# A two-helix minibinder on a winged helix-turn-helix regulator

The starting design is a 73-residue minibinder whose two helices lie against a winged helix-turn-helix transcriptional regulator from an unclassified Haladaptatus, or possibly one domain of that protein.

Target sequence: MSDDDFPDPEAVLERGRRYRAKLDEYGEAAEKETITELFTLLGRAYALPVLHTFSWSDEPLRFSDLEDRLDVSPTTLSKRLSELTEAGLLTRRSYDEIPPRVEYEPTGAADDLAPVFIHLYEWASVHDLDGEE

Starting binder sequence: SLEEELRIRAMTSASLQDAIEDAEDRIEAAKEEGDEDEESVNRGIAVLLILLLIQHDKSLDEFLRAYREVQAQ

Binder helix 2 presents a greasy stripe, including I45, V47, L48 and L52, to the target's L23, I35, F39, L113 and V116. Helix 1 runs past the target's Y19 and D112, and the ends of both helices meet the target's N-terminal F6, P7 and P9.

All structures and binding effects here are computed rather than measured, and may be mistaken. Substitutions always refer to the binder, and each variant is built on and compared with the best design so far.

## Helix 2 and the target's N-terminal segment

Is the V47I variant going to bind the target worse?

Prediction: No, better. Valine in helix 2 touches the target's L23, Y26 and I35. Isoleucine keeps these and also reaches E31 and T34, so its extra carbon probably fills spare room. Although the target's Y26 loses contact with binder E24, I27 and I50, V47I is carried forward.

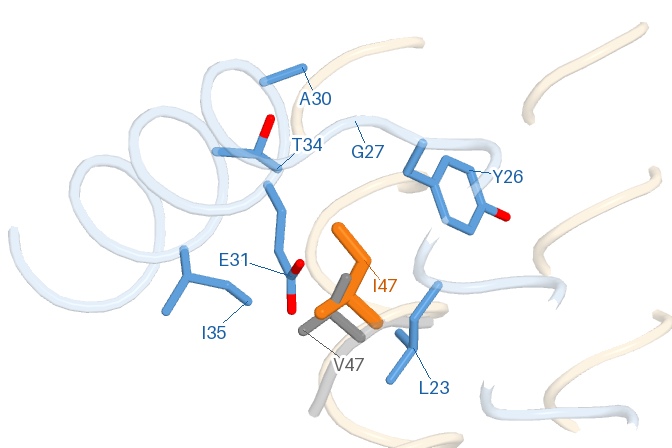
V47I beside target L23, Y26, E31, T34 and I35, with the old side chain gray, the new one orange and the target's residues blue. Only one of the repeated predictions is pictured each time, with dashes for its possible hydrogen bonds; only those that persist from model to model count as bonds in the text.

Does R68F strengthen the binder's hold on the target?

Prediction: No, binding stays roughly where it was. Near the end of helix 2, arginine and phenylalanine both rest against the target's P9. The aromatic ring finds no new partner, and R68 stays.

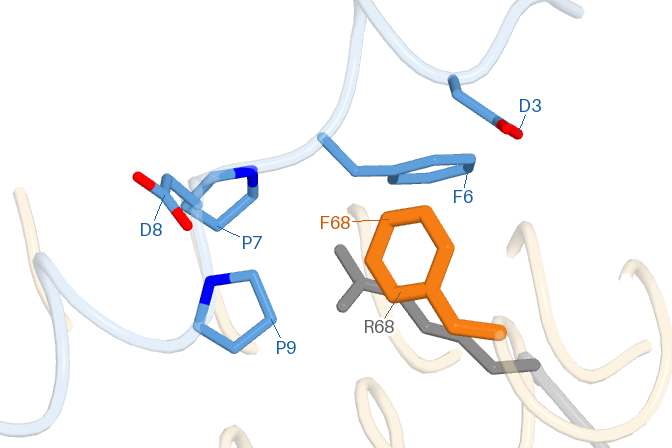
R68F with target F6, P7 and P9.

Which direction does affinity for the target move with I47A?

Prediction: Downward. Of isoleucine's neighbours on the target, alanine reaches only Y26, giving up L23, E31, T34 and I35. The binder also shifts, and its S40 loses a hydrogen bond to the target's E37. Alanine, valine and isoleucine rank in order of size, suggesting a hollow that rewards being filled. I47 stays.

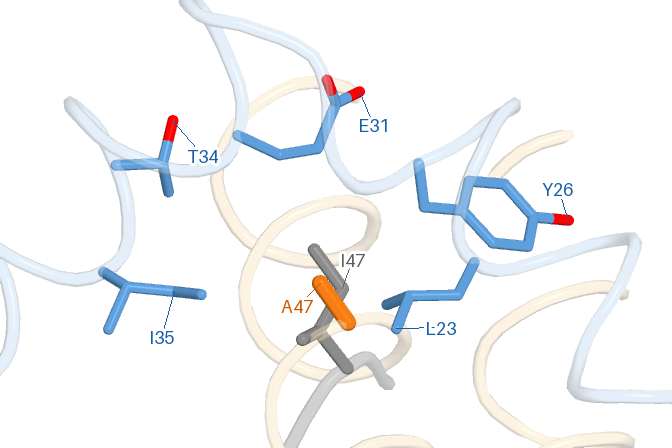
I47A with target L23, Y26, E31, T34 and I35.

Is L6M worth making in the binder?

Prediction: Probably not; binding is expected to fall. Early in helix 1, methionine touches the target's F6 just as leucine does. Its greater flexibility might carry a cost, but the contacts do not explain the drop. Leucine is kept.

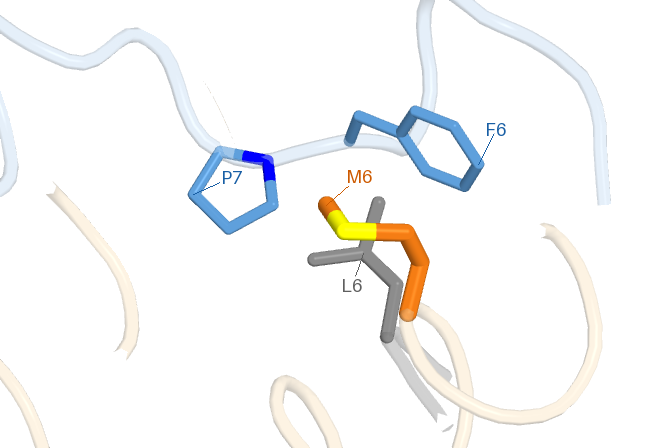
L6M with target F6 and P7.

Is the R43E variant a weaker or stronger partner for the target?

Prediction: Apparently neither. Arginine in helix 2 lies against the target's Y26 and T34, while glutamate keeps only Y26. Elsewhere, binder Q17 gains a hydrogen bond to the backbone of target V12, and binder D57 loses its salt bridge to target R15. The charge at position 43 seems to matter little, and R43 stays.

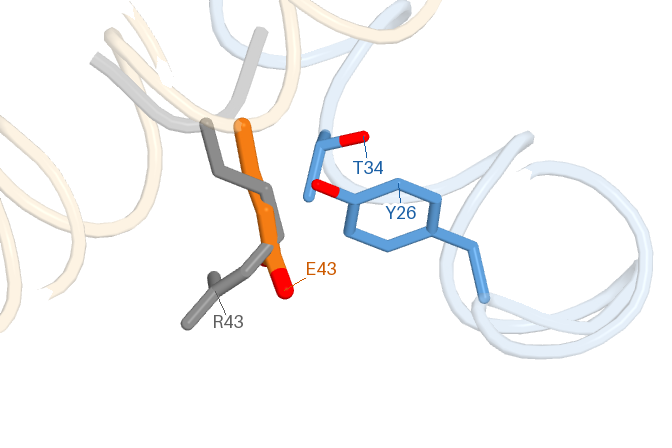
R43E with target Y26 and T34.

Will L64V make the binder bind worse?

Prediction: Yes, worse. Leucine, late in helix 2, spans the target's P7 and P9, whereas the shorter valine reaches only P7. The lost proline contact may be responsible, along with valine's poorer fit to a helix. L64 stays.

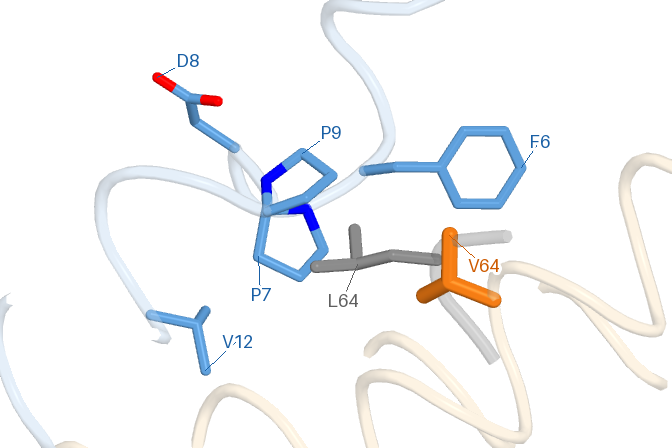
L64V with target F6, P7, P9 and V12.

## Helix 1 and the target's D112

Does A19S tighten the binder's grip on the target?

Prediction: Yes, it strengthens binding greatly. Alanine already touches the target's D112 but offers its carboxylate no polar partner. Serine keeps the contact and adds a hydrogen bond at little cost in space, which is the likeliest source of the gain. Farther away, binder L6 moves from the target's F6 to P9, and binder A10 and M11 gain contacts with target P9 and P7. A19S joins V47I in the best design so far.

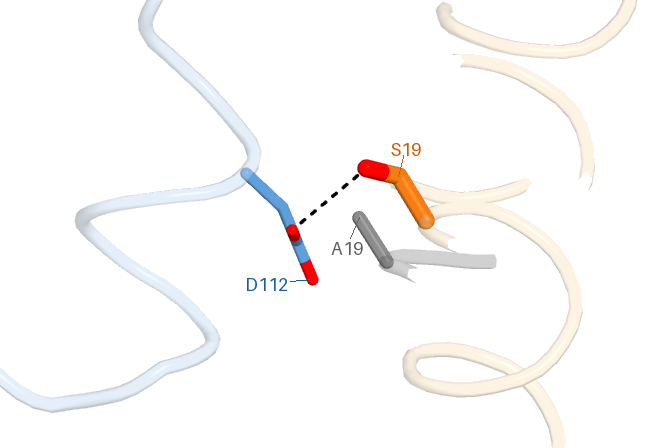
A19S beside target D112.

Which way does affinity go with L6Y/S19N/L49R/R68T?

Prediction: Sharply downward, with no reliable placement of the binder. The variant replaces the serine bonded to target D112, the leucine against target P9, and an arginine that by now pairs with target E10. It also puts a charge at position 49, close to the target's greasy V116. Any of these could hurt, and none is kept.

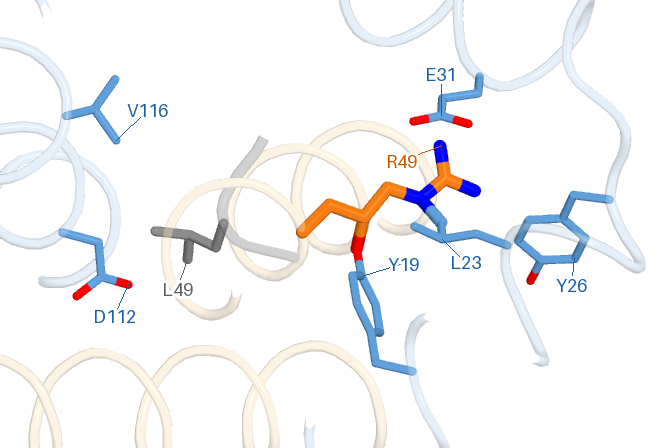
L49R with target Y19, L23, D112 and V116.

Would E24M/R26E/D57N/R68E be worthwhile?

Prediction: Probably not; a large fall in binding is expected. M24 settles against the target's Y19, K22 and Y26, and N57 keeps the contact with target L13. However, E26 gives up arginine's salt bridge to target D112, and E68 faces target E10 with a like charge. Binder S19 also loses its hydrogen bond. The charge reversals are plausible culprits, though neither is tested alone, and the set is dropped.

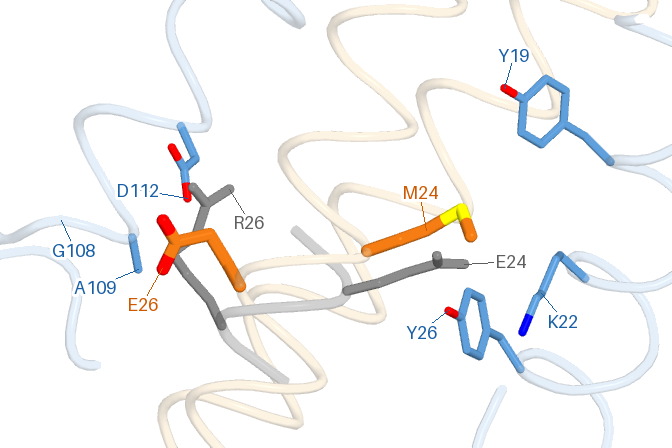
E24M and R26E with target Y19, K22, Y26, A109 and D112.

## Positions along both helices

Does L6N/E24N/S40D/L64M make a weaker or stronger partner?

Prediction: Much weaker, it appears, and the modelled complex is too uncertain to show new contacts. Both replaced leucines touch the target's P9, while binder E24 only grazes the target. S40D puts an acid where serine bonds to the target's acidic E37, which could be repulsive. The causes cannot be separated, and nothing is carried forward.

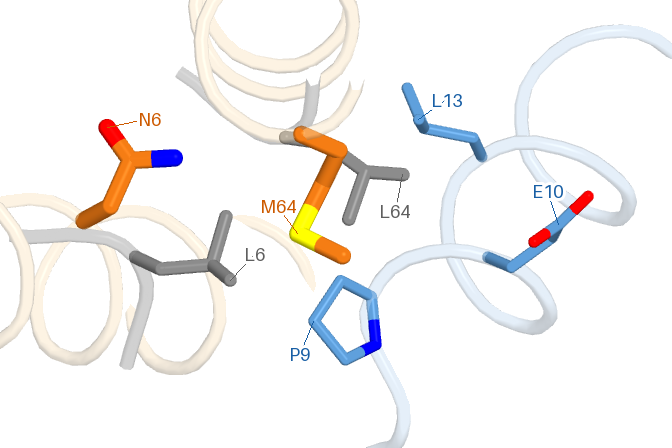
L64M and L6N laid onto the earlier design's pose, with target P9, E10 and L13.

Is the L6F/A14G/E21A/E24M variant going to bind worse?

Prediction: Yes, far worse, and it finds no dependable position on the target. Alanine cannot make the hydrogen bond that binder E21 forms with target Y19, and glycine at position 14 may loosen helix 1. The changes at positions 6 and 24, in the same helix, could also contribute. All are set aside.

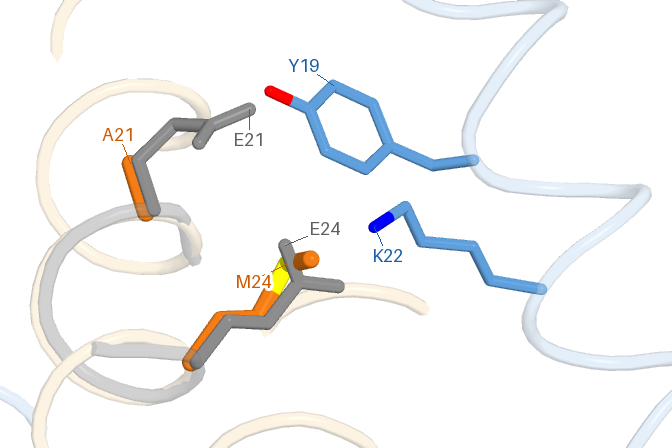
E24M and E21A laid onto the earlier design's pose, with target Y19 and K22.

Does M11F/A23M/V41Q/L64D strengthen the binder's hold?

Prediction: No, binding gets much weaker, and how the variant sits is unresolved. Larger side chains replace binder M11, against target F6 and P7, and binder A23, close to target D112. A polar glutamine replaces the valine against target A87 and L89, and an acid replaces the leucine beside target P9 and E10. Crowding or mismatched polarity could each explain the result, and the variant is discarded.

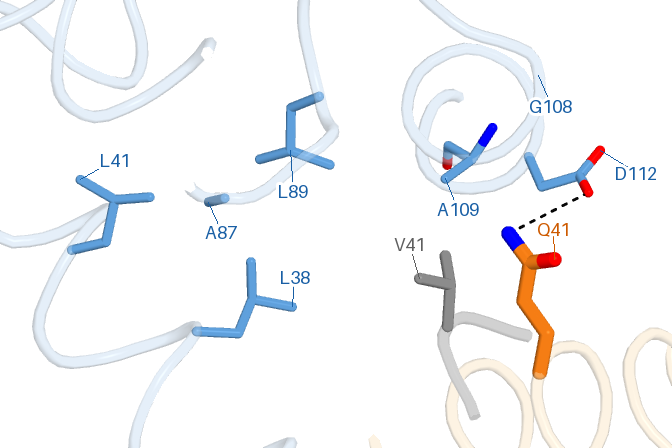
V41Q with target L38, A87, L89 and A109.

Where does affinity move with I50R?

Prediction: Nowhere; it stays about level. Isoleucine in helix 2 touches the target's Y19 and L23. Arginine's long stem preserves both contacts, and it hydrogen-bonds to the Y19 backbone, but it also brings a positive charge near the target's K22. These effects may cancel, and I50 stays.

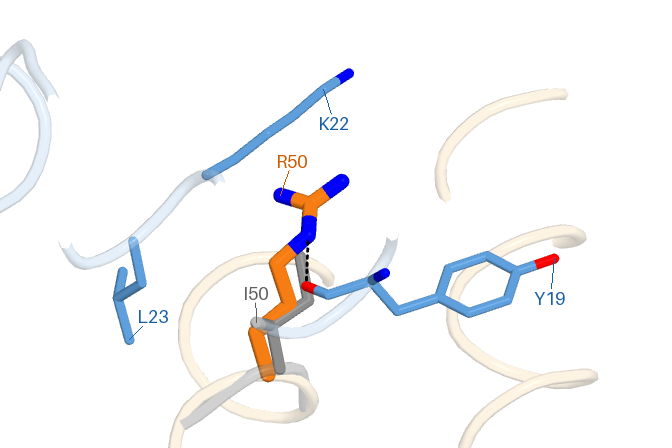
I50R with target Y19, K22 and L23.

Is M11S/S19Y/L49R/L60I worth trying?

Prediction: Probably not; binding is expected to drop steeply, with no trustworthy arrangement of the complex. A bulky tyrosine replaces the serine at target D112, position 11 shrinks beside target F6 and P7, and position 60 changes shape beside target L13. Like the earlier set that changes S19 and introduces L49R, this one is dropped without revealing which substitution matters.

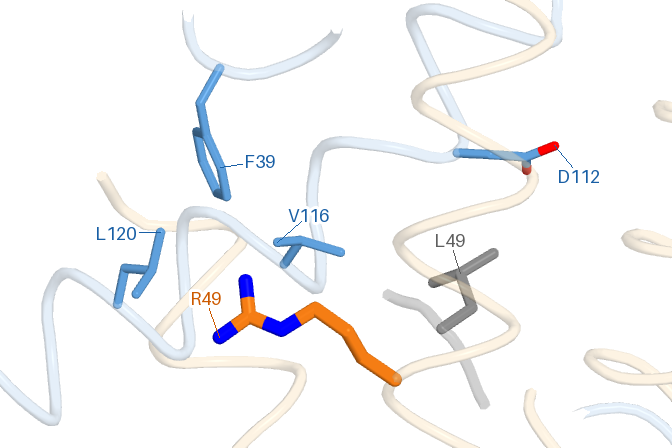
L49R laid onto the earlier design's pose, with target F39, D112, V116 and L120.

## Helix 1 and the surface around the target's Y19

Is L6A/Q17N/R26K/S40H a weaker or stronger partner for the target?

Prediction: Far weaker, it appears, and its placement is uncertain. Shorter side chains replace binder L6, against target P9, and binder Q17, which lies along target R15 and Y19 and bonds to the V12 backbone. The binder's partners for target D112 and E37, at positions 26 and 40, change too. Several modest losses may add up, and none of the substitutions is kept.

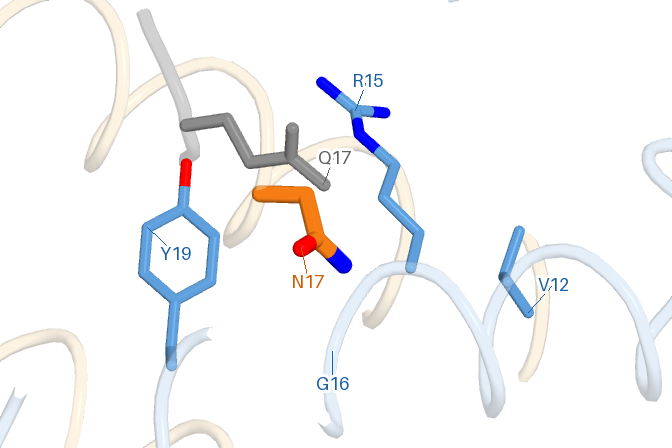
Q17N with target V12, R15, G16 and Y19.

Will Q17I/E21Q/E24D/Q55E bind the target worse?

Prediction: Yes, far worse. I17 still touches the target's R15 and Y19 but cannot bond to the V12 backbone. Q21 keeps a hydrogen bond to target Y19, with less surface contact. D24 gains a salt bridge to target K22 and a hydrogen bond to target Y26, while position 55 stays clear of the target. These trades do not explain so large a loss. The set is dropped.

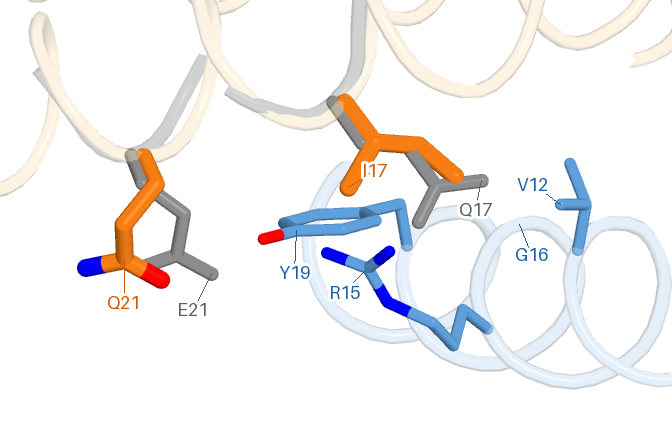
Q17I and E21Q with target V12, R15, G16 and Y19.

Does I8M strengthen the hold on the target?

Prediction: No, binding stays about the same. Neither side chain makes lasting contact with the target from this spot in helix 1, so the swap presumably has little to act on. I8 stays.

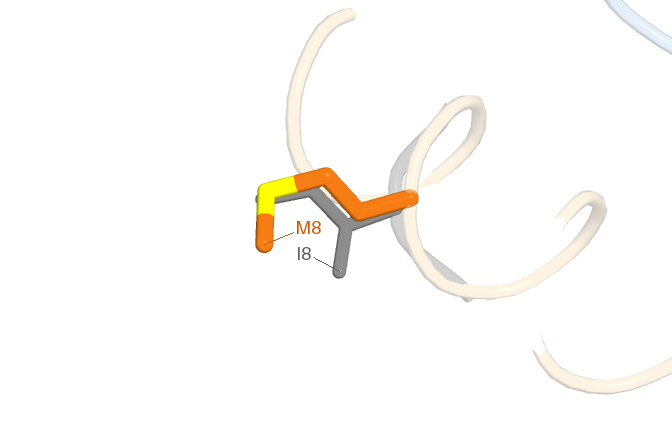
I8M, with no target residue close enough to be drawn.

Which direction does affinity take with S19P/I20W/A23G/L64W?

Prediction: Steeply downward, with no credible bound arrangement. Proline removes the hydroxyl that bonds to target D112 and, like glycine at position 23, tends to disrupt a helix. The tryptophans add considerable bulk beside target Y19 and beside target P9 and E10. Both distortion and crowding are possible, and the variant is set aside.

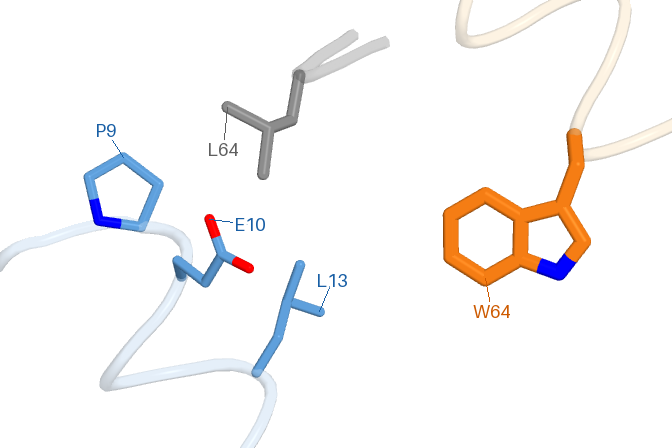
L64W laid onto the earlier design's pose, with target P9, E10 and L13.

Is Q17I/V41T/I50R/D61E worth making?

Prediction: Probably, yes; a gain in binding is expected. I17 gives up the bond to the target's V12 backbone but lies along R15, G16 and Y19. T41 keeps valine's contact with target L89 and hydrogen-bonds to the backbone of target A87. R50 leaves target L23, stays against Y19 and forms a salt bridge with E31, while E61 keeps the contact with target L13. Binder D18 and E21 also gain salt bridges to target R15.

The new polar pairings may explain the gain, but no single substitution can claim it: I50R alone is neutral, and Q17I also appears in a much poorer variant. The whole set is carried forward.

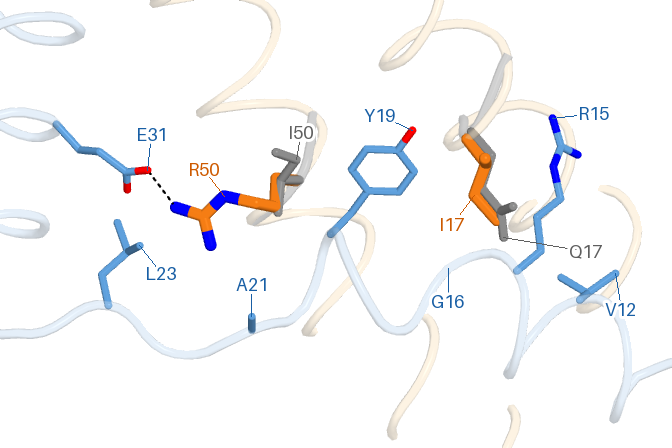
Q17I and I50R with target R15, G16, Y19, L23 and E31.

## The whole interface

The best design overall carries Q17I/A19S/V41T/V47I/I50R/D61E. It is predicted to bind far better than the starting design, with a confidently modelled interface.

Final binder sequence: SLEEELRIRAMTSASLIDSIEDAEDRIEAAKEEGDEDEESTNRGIAILLRLLLIQHDKSLEEFLRAYREVQAQ

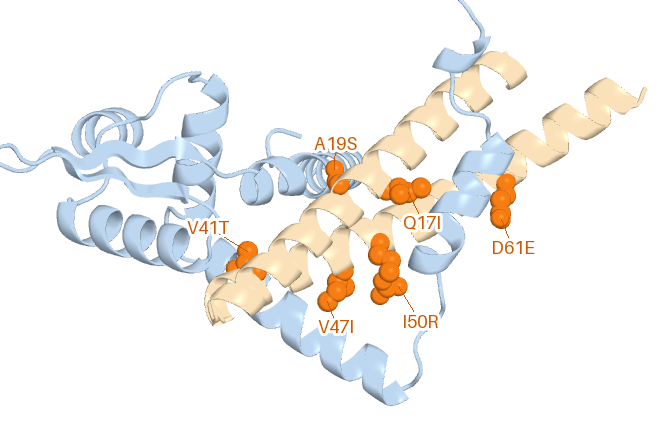
The final complex, with the target pale blue, the binder pale orange and the side chains that differ from the start as orange spheres.

The predictions favor a greasy core on binder helix 2. Position 47 does best with isoleucine, among the residues tried, against the target's E31, T34 and I35. Binder I45, L48 and L52 cover the target's F39, L113 and V116, though they are never varied. At position 64, leucine is preferred to valine for reaching the target's P9, and at position 6, leucine is preferred to methionine.

Around that core, the predictions favor well-matched polar groups. The clearest is a small hydrogen-bond donor, serine, at binder position 19 facing the target's D112. The best design also pairs binder R26 with target D112, R50 with target E31 and R68 with target E10, and places its own acids opposite the target's R15, R18 and R20. Binder positions 8, 43 and 68 each tolerate the single swap tried, so not every contact appears essential.

The predictions argue against shrinking positions 47 or 64. Less certainly, because the evidence comes from combined substitutions, they discourage replacing S19, putting acids opposite the target's E10, E37 or D112, adding a charge at position 49, and introducing glycine, proline or very bulky side chains where the helices meet the target.